# Side-chain replacements in a minibinder against archease

The target is protein archease from unclassified Candidatus Bathyarchaeota.

Target sequence: MQTEESTRGRAGYRFLDHTADVYVEARGASLEEAFEYAALATMEVMTDTGKVAPAIERSIEIEAEDRGSLLYKWLEELIAEFDISGVVYSRFHVTGIEEAEGTLRLKAVAAGEELDPERHDQRTGVKAVTYHMMEVEEQGDGYTLRFVLDV

Starting minibinder: SVMEELEKMLKKLEKKLNLELKGVPVKYIDFDGELVVWYLVMFKDKKTGKQIAAILLPEEKLMELFDDPEEFEEVMEEALEKYLNQ

The two are predicted to dock like this:
């Protein structure tokens, strides 16, 4: 009981105080889990994810040369989809992040629905994720990501 | 409530800045399983409705600013100025 609650209590996201941009810290017991929470935090900036039904699933595959670039591309993919089609996601499952010959490959499933102004909160759009102050840290048994969203 | 006080202060600042300002709560469960509340304040052009700036503040900091209206305005104006200078 206490061990599992401690592990779950360390995974998640939080916002950090910043003057003009949105500064996020996401944590997970694995890199995959940290990426899931990074995505959820990003969606939370745009809408109340608690009101987003996991109605439609999308498979996502991203490749990058390092963990920072992978995080950038992961979040940018989600931001771009909102800009293009108005879809927001409330659930993420990163099934794997694999490294082979200097390339990282992420595979995930995201679930959500098209944003409906009558049912969902319209908060702010996210213009971009930035490399400014981006961190990918492995500490003890877990991973911590920090990144800035330009809104 | 916090939201009611924020709305009052934003209405005054809207007039000063000649912008539309909107605040909304952002609630989430943090690492410790606690419900945390932040407030997103959006700055919008009155004519187009286009967002030109935003700031996200923890509830505790916002409540401190309610006791110091001049500092509240400085924080909001500093956030706006950062976006205008980008």
């Amino acid at each position: 009981m206490q061990t599992e609650e401690s592990t779950r209590g360390r995974a998640g996201y939080r916002f950090l105080d910043h003057t003009a941009d949105v500064y996020v810290e996401a944590r997970g017991a694995s890199l995959e889990e940290a990426f899931e929470y990074a995505a959820l935090a990003t969606m939370e900036v745009m809408t109340d994810t608690g009101k987003v039904a996991p109605a439609i699933e999308r498979s996502i595959e991203i490749e990058a040369e390092d963990r920072g670039s992978l995080l950038y591309k992961w979040l940018e993919e989600l931001i771009a989809e909102f800009d293009i089609s108005g879809v927001v996601y409330s659930r993420f499952h990163v099934t794997g992040i694999e490294e082979a010959e200097g390339t990282l490959r992420l595979k995930a499933v995201a679930a959500g629905e098209e944003l409906d102004p009558e049912r969902h909160d319209q908060r702010t759009g996210v213009k971009a994720v930035t490399y400014h102050m981006m961190e990918v840290e492995e500490q003890g048994d877990g991973y911590t990501l920090r990144f800035v969203l330009d809104v | 409530s916090v939201m009611e006080e924020l709305e009052k202060m934003l209405k005054k600042l809207e007039k000063k800045l000649n912008l539309e300002l909107k605040g909304v709560p952002v609630k989430y469960i943090d690492f410790d399983g606690e419900l945390v509340v932040w407030y997103l304040v959006m700055f919008k052009d009155k004519k187009t409705g286009k967002q030109i700036a935003a700031i996200l503040l923890p509830e505790e900091k916002l409540m401190e600013l309610f006791d110091d209206p001049e500092e509240f305005e400085e924080v909001m104006e500093e956030a706006l100025e950062k976006y205008l200078n980008q």

All structures and binding outcomes described here come from computation, and none has been measured.

## The region around target Q122 to T124

M42Q, in the binder's second strand, is predicted to bind worse than the starting design. Methionine lies against target R123 and T124, whereas glutamine keeps only R123 and hydrogen-bonds to its backbone. In this setting, the new bond may not make up for the lost nonpolar contact.

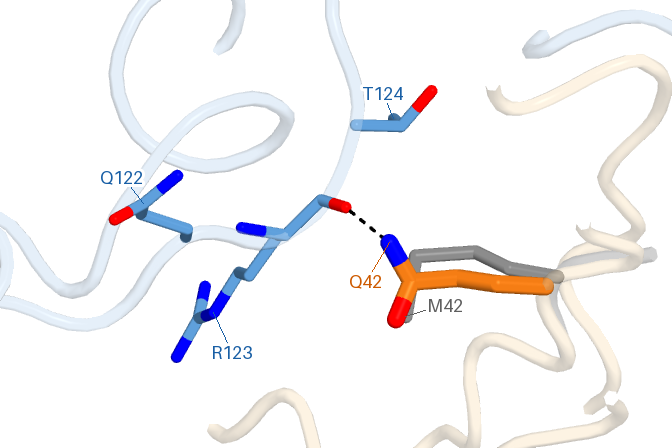
M42Q beside target Q122, R123 and T124, with the old side chain gray, the new one orange and target residues blue. Only one of the repeated predictions is pictured each time, with dashes for its possible hydrogen bonds; the text goes by what most predictions agree on, which may be fewer bonds.

K22L, in the first strand, comes out far behind in the prediction. The lysine only grazes target Q122, yet with leucine the binder has no reliable placement. So faint a contact does not explain the loss.

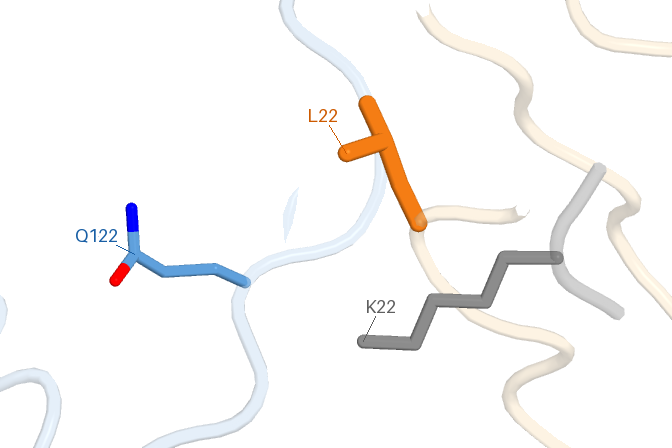
K22L near target Q122, with the variant superposed on the earlier design's pose.

## The binder's loops and neighboring strands

For F31Y, the predicted effect is about neutral. This loop phenylalanine covers target R10 through R14, E25 and R27. Tyrosine retains all but A11 and hydrogen-bonds to E25, while binder D30 gains a salt bridge to target R14. The added polar contacts bring no clear advantage, and the starting design remains the current lead.

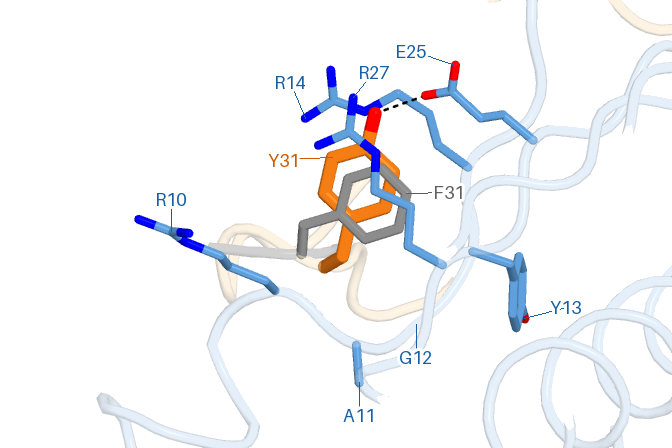
F31Y among target R10 to R14, E25 and R27.

L56Q, in the third strand, has a strongly negative predicted effect. Leucine rests against target F15 and V22, and the glutamine candidate cannot be positioned with confidence. A polar amide probably suits this hydrophobic patch poorly, since it would shed water without finding good bonding partners.

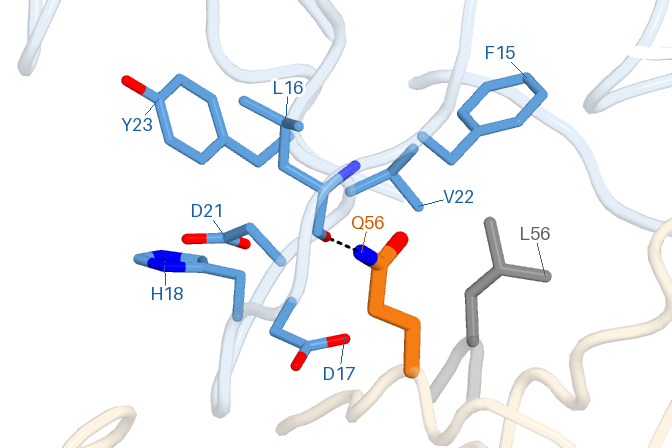
L56Q with target F15, V22 and nearby residues.

Q51N/L56Y is predicted to bind far worse, and no dependable complex emerges. Asparagine shortens the loop side chain that hydrogen-bonds to target T124, while tyrosine puts a bulky ring where leucine meets target F15 and V22. Lost reach, crowding or both could be responsible.

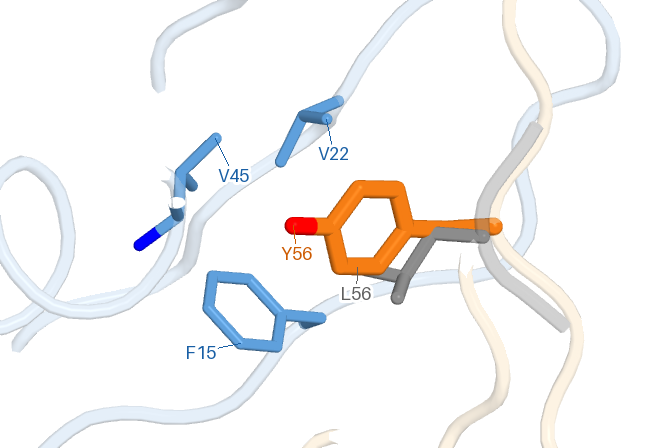
L56Y with target F15, V22 and V45.

With D30I, in the first strand, the candidate falls far behind in the prediction. Aspartate makes only marginal contact with target Y13, but the isoleucine version has no well-defined binding position. The contacts leave this unexplained, although removing a negative charge near target R14 may matter.

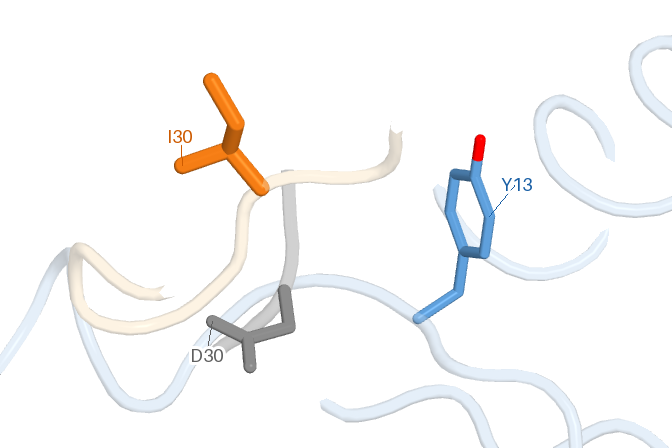
D30I near target Y13, with the variant overlaid on the earlier design's pose.

I55T, in the third strand, is predicted to bind better and becomes the current lead. Isoleucine just brushes target T19, and threonine just brushes A20, so the contacts offer no clear cause. Threonine keeps the branched shape that favors strands, and its smaller, more polar side chain may be better suited beside this target loop.

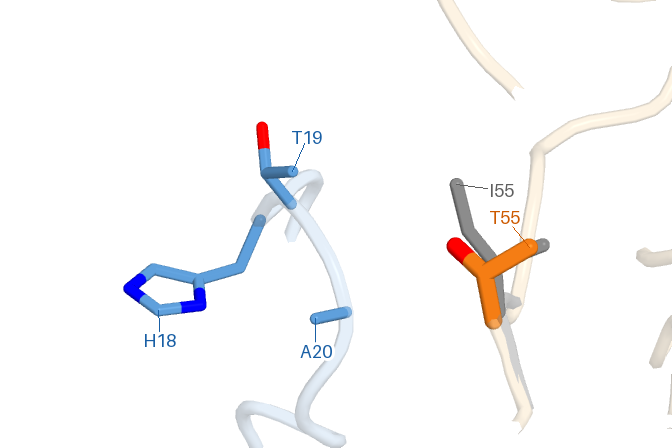
I55T beside target H18, T19 and A20.

The predicted effect of the loop replacement D32L is negative. Aspartate sits at the fringe of target G9 and R10. Leucine makes fuller contact with T7 and R10, and its backbone hydrogen-bonds to R10, but binder F31 loses target E25. That loss, or the removal of an acid near several target arginines, may outweigh the added contact.

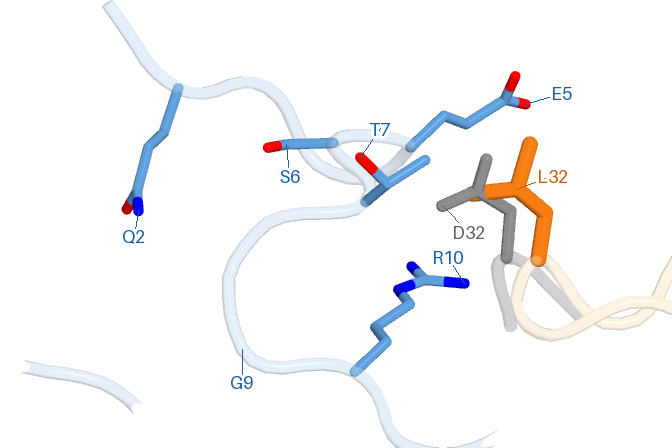
D32L with target T7, G9, R10 and neighboring residues.

F31M comes out about level with the current lead in the prediction and is not retained. Methionine contacts target G12, Y13, R14 and R27 but not E25, and a backbone-to-backbone hydrogen bond forms with Y13. Binder Y28 also gains contact with target E44. An aromatic ring thus appears dispensable at position 31 when another sizable, uncharged side chain takes its place.

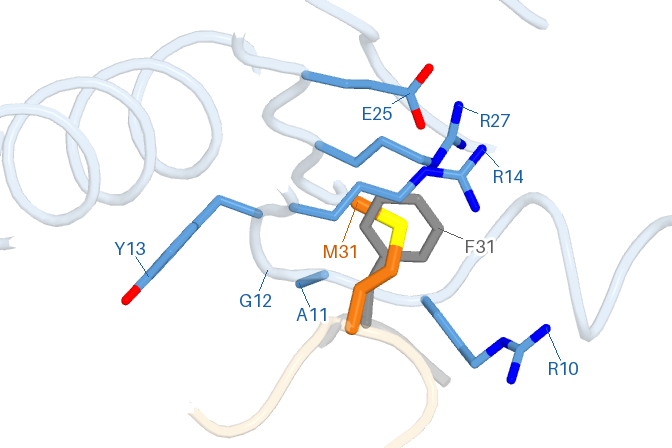
F31M among target R10 to R14, E25 and R27.

## Contacts with target F15 and A20 to V22

V24Q/L56M comes out behind in the prediction. In the first strand, valine lightly touches target R123, and glutamine extends this to equally faint contacts with D121 and Q122. Methionine at position 56 meets target F15 and V22 as leucine does. The contacts show no obvious defect, and the cost cannot be assigned to either replacement.

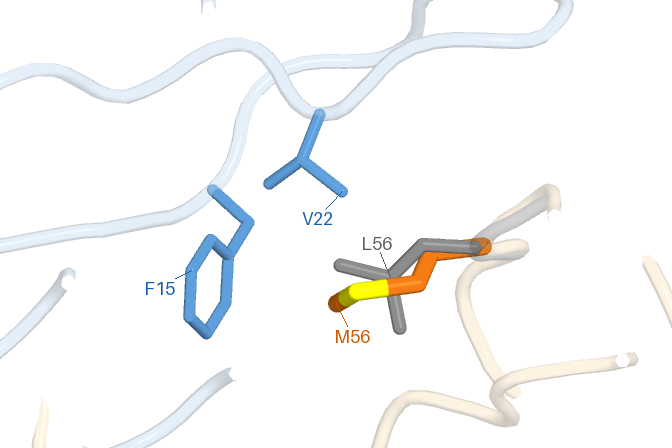
L56M against target F15 and V22.

For K82H, in the third helix, the predicted effect is positive, and this candidate takes over as the current lead, carrying I55T with it. Both side chains lie against target A20, but lysine's salt bridge to target D21 gives way to a histidine hydrogen bond. A compact, less flexible side chain may serve this site better than a long, charged one.

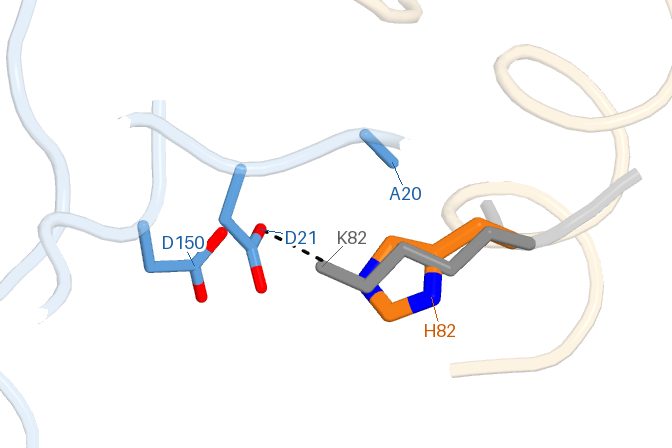
K82H with target A20, D21 and D150.

## The faces of target Y13 to F15 and R123

F31Y/W38N comes out ahead in the prediction, and both replacements enter the current lead. Tyrosine again hydrogen-bonds to target E25, though its contact with R10 is lost. In the second strand, tryptophan spans target F15, L16 and D17, whereas asparagine only skims F15. Binder D30 and D32 both gain salt bridges to target R14, which may more than offset the smaller contact area. F31Y alone made no predicted difference earlier, hinting at a role for W38N, but the background has changed and W38N is not tested alone.

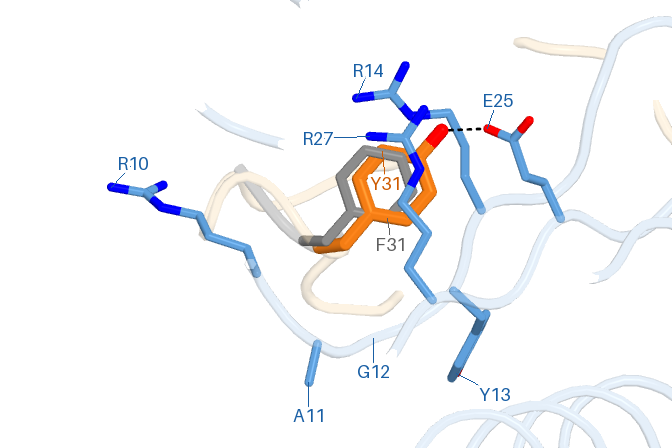
F31Y with target R10 to R14, E25 and R27.

Y28Q, in the first strand, is predicted to bind worse. Tyrosine stretches across target Y13, R14 and F15 and hydrogen-bonds to the F15 backbone. Glutamine bonds to the Y13 backbone instead and loses R14. Binder Y31 and A54 gain hydrogen bonds to the target backbone, but binder Y83 loses its bond to target V151 and D30 no longer lies against R14. The broad ring seems to fit this surface better than a slender amide.

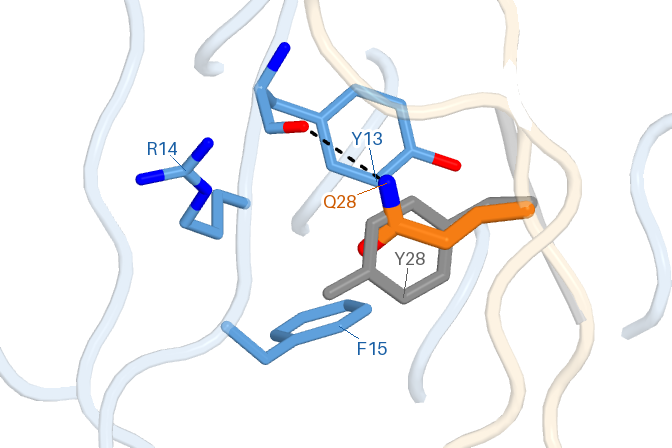
Y28Q against target Y13, R14 and F15.

The prediction puts Y31R far behind the current lead. Tyrosine lies among target G12, Y13, R14, E25 and R27, while the arginine candidate yields no trustworthy pose. Although E25 is acidic, repulsion from R14 and R27 is a plausible cause, consistent with the tolerance for uncharged phenylalanine, tyrosine and methionine.

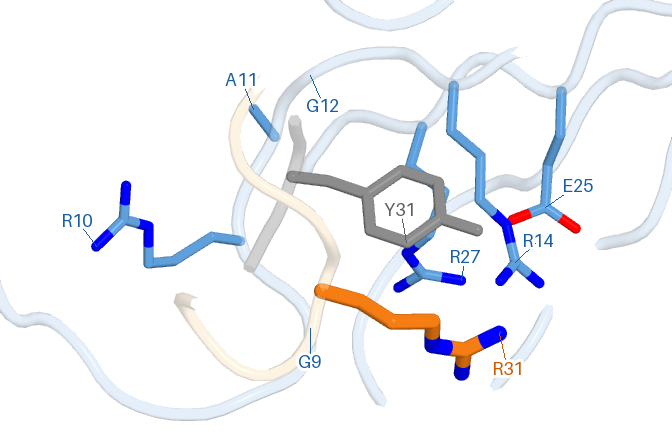
Y31R with target R10, R14, E25, R27 and adjacent residues.

For V26I/Y28Q, the predicted effect is negative. Isoleucine in the first strand preserves valine's contact with target R123, but glutamine now holds only target Y13, leaving R14 and F15. Binder N38 gains contact with F15, while binder L40 loses R123 and H82 loses its bond to target D21. Y28Q is unfavorable alone and could account for the result.

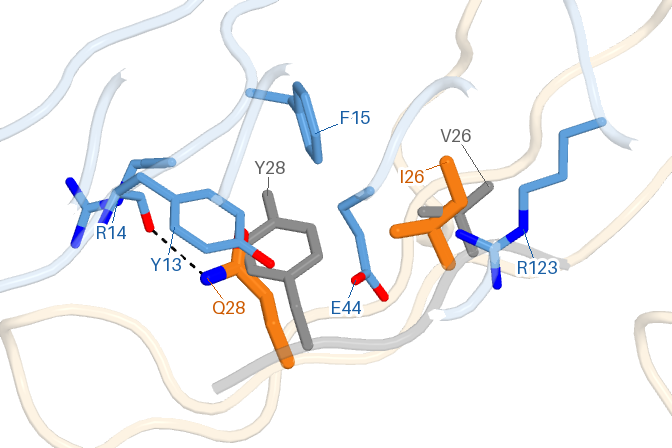
V26I/Y28Q with target Y13, R14, F15, E44 and R123.

V26I/M42Q is predicted to bind about as well as the current lead and is not adopted. Isoleucine again meets target R123, and glutamine trades methionine's contacts with R123 and T124 for a hydrogen bond to the R123 backbone. The earlier penalty for M42Q therefore seems to depend on context. Either V26I or the replacements accumulated since then could compensate.

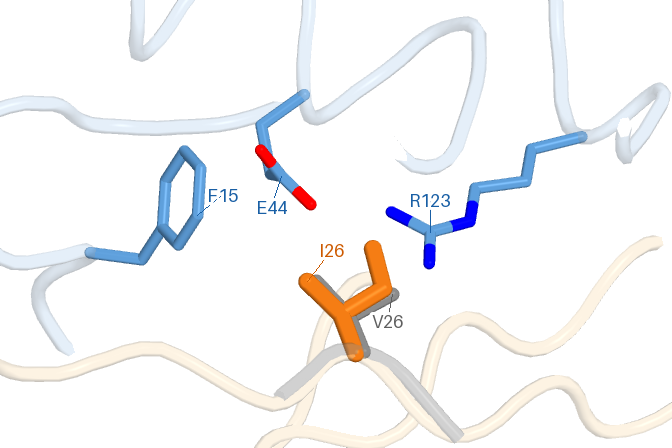
V26I with target F15, E44 and R123.

## The interface as a whole

The best design overall carries F31Y/W38N/I55T/K82H. It is predicted to bind far better than the starting design, and its interface is modelled with confidence.

Final minibinder: SVMEELEKMLKKLEKKLNLELKGVPVKYIDYDGELVVNYLVMFKDKKTGKQIAATLLPEEKLMELFDDPEEFEEVMEEALEHYLNQ

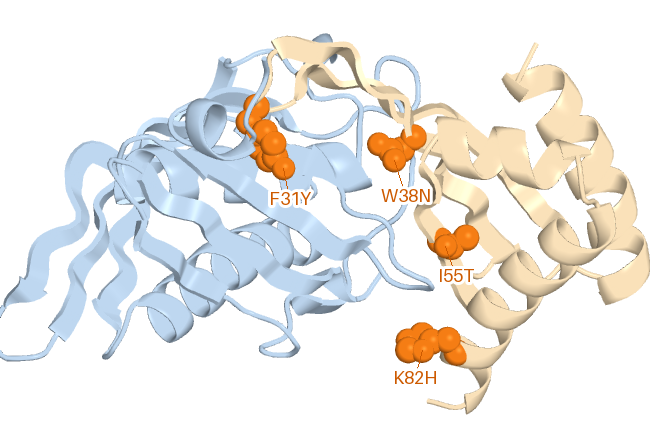
The final complex, with the target pale blue, the binder pale orange and side chains that differ from the start shown as orange spheres.

Along target G12 to F15, the predictions favor tyrosine over glutamine at binder position 28 and a sizable, uncharged side chain at 31, where tyrosine also bonds to target E25. They favor aspartates at 30 and 32, both of which pair with target R14 in the final complex. Leucine is the preferred residue among those tried at 56, against target F15 and V22, and the large tryptophan at 38 is not required.

Around target T19 to D21, the predictions favor compact polar side chains. Binder T55 hydrogen-bonds to the T19 backbone in the final model, H82 and Y83 bond to D21, and Y83 also engages target V151. At target R123 and T124, the nonpolar binder residues V26, L40 and M42 provide contact, with Q51 bonding to T124, although V26I/M42Q is tolerated.

The predictions argue against arginine at binder position 31, glutamine at 28 or 56, and the hydrophobic replacements tried at 22, 30 and 32, even though the original residues at those three positions make little contact in the starting design.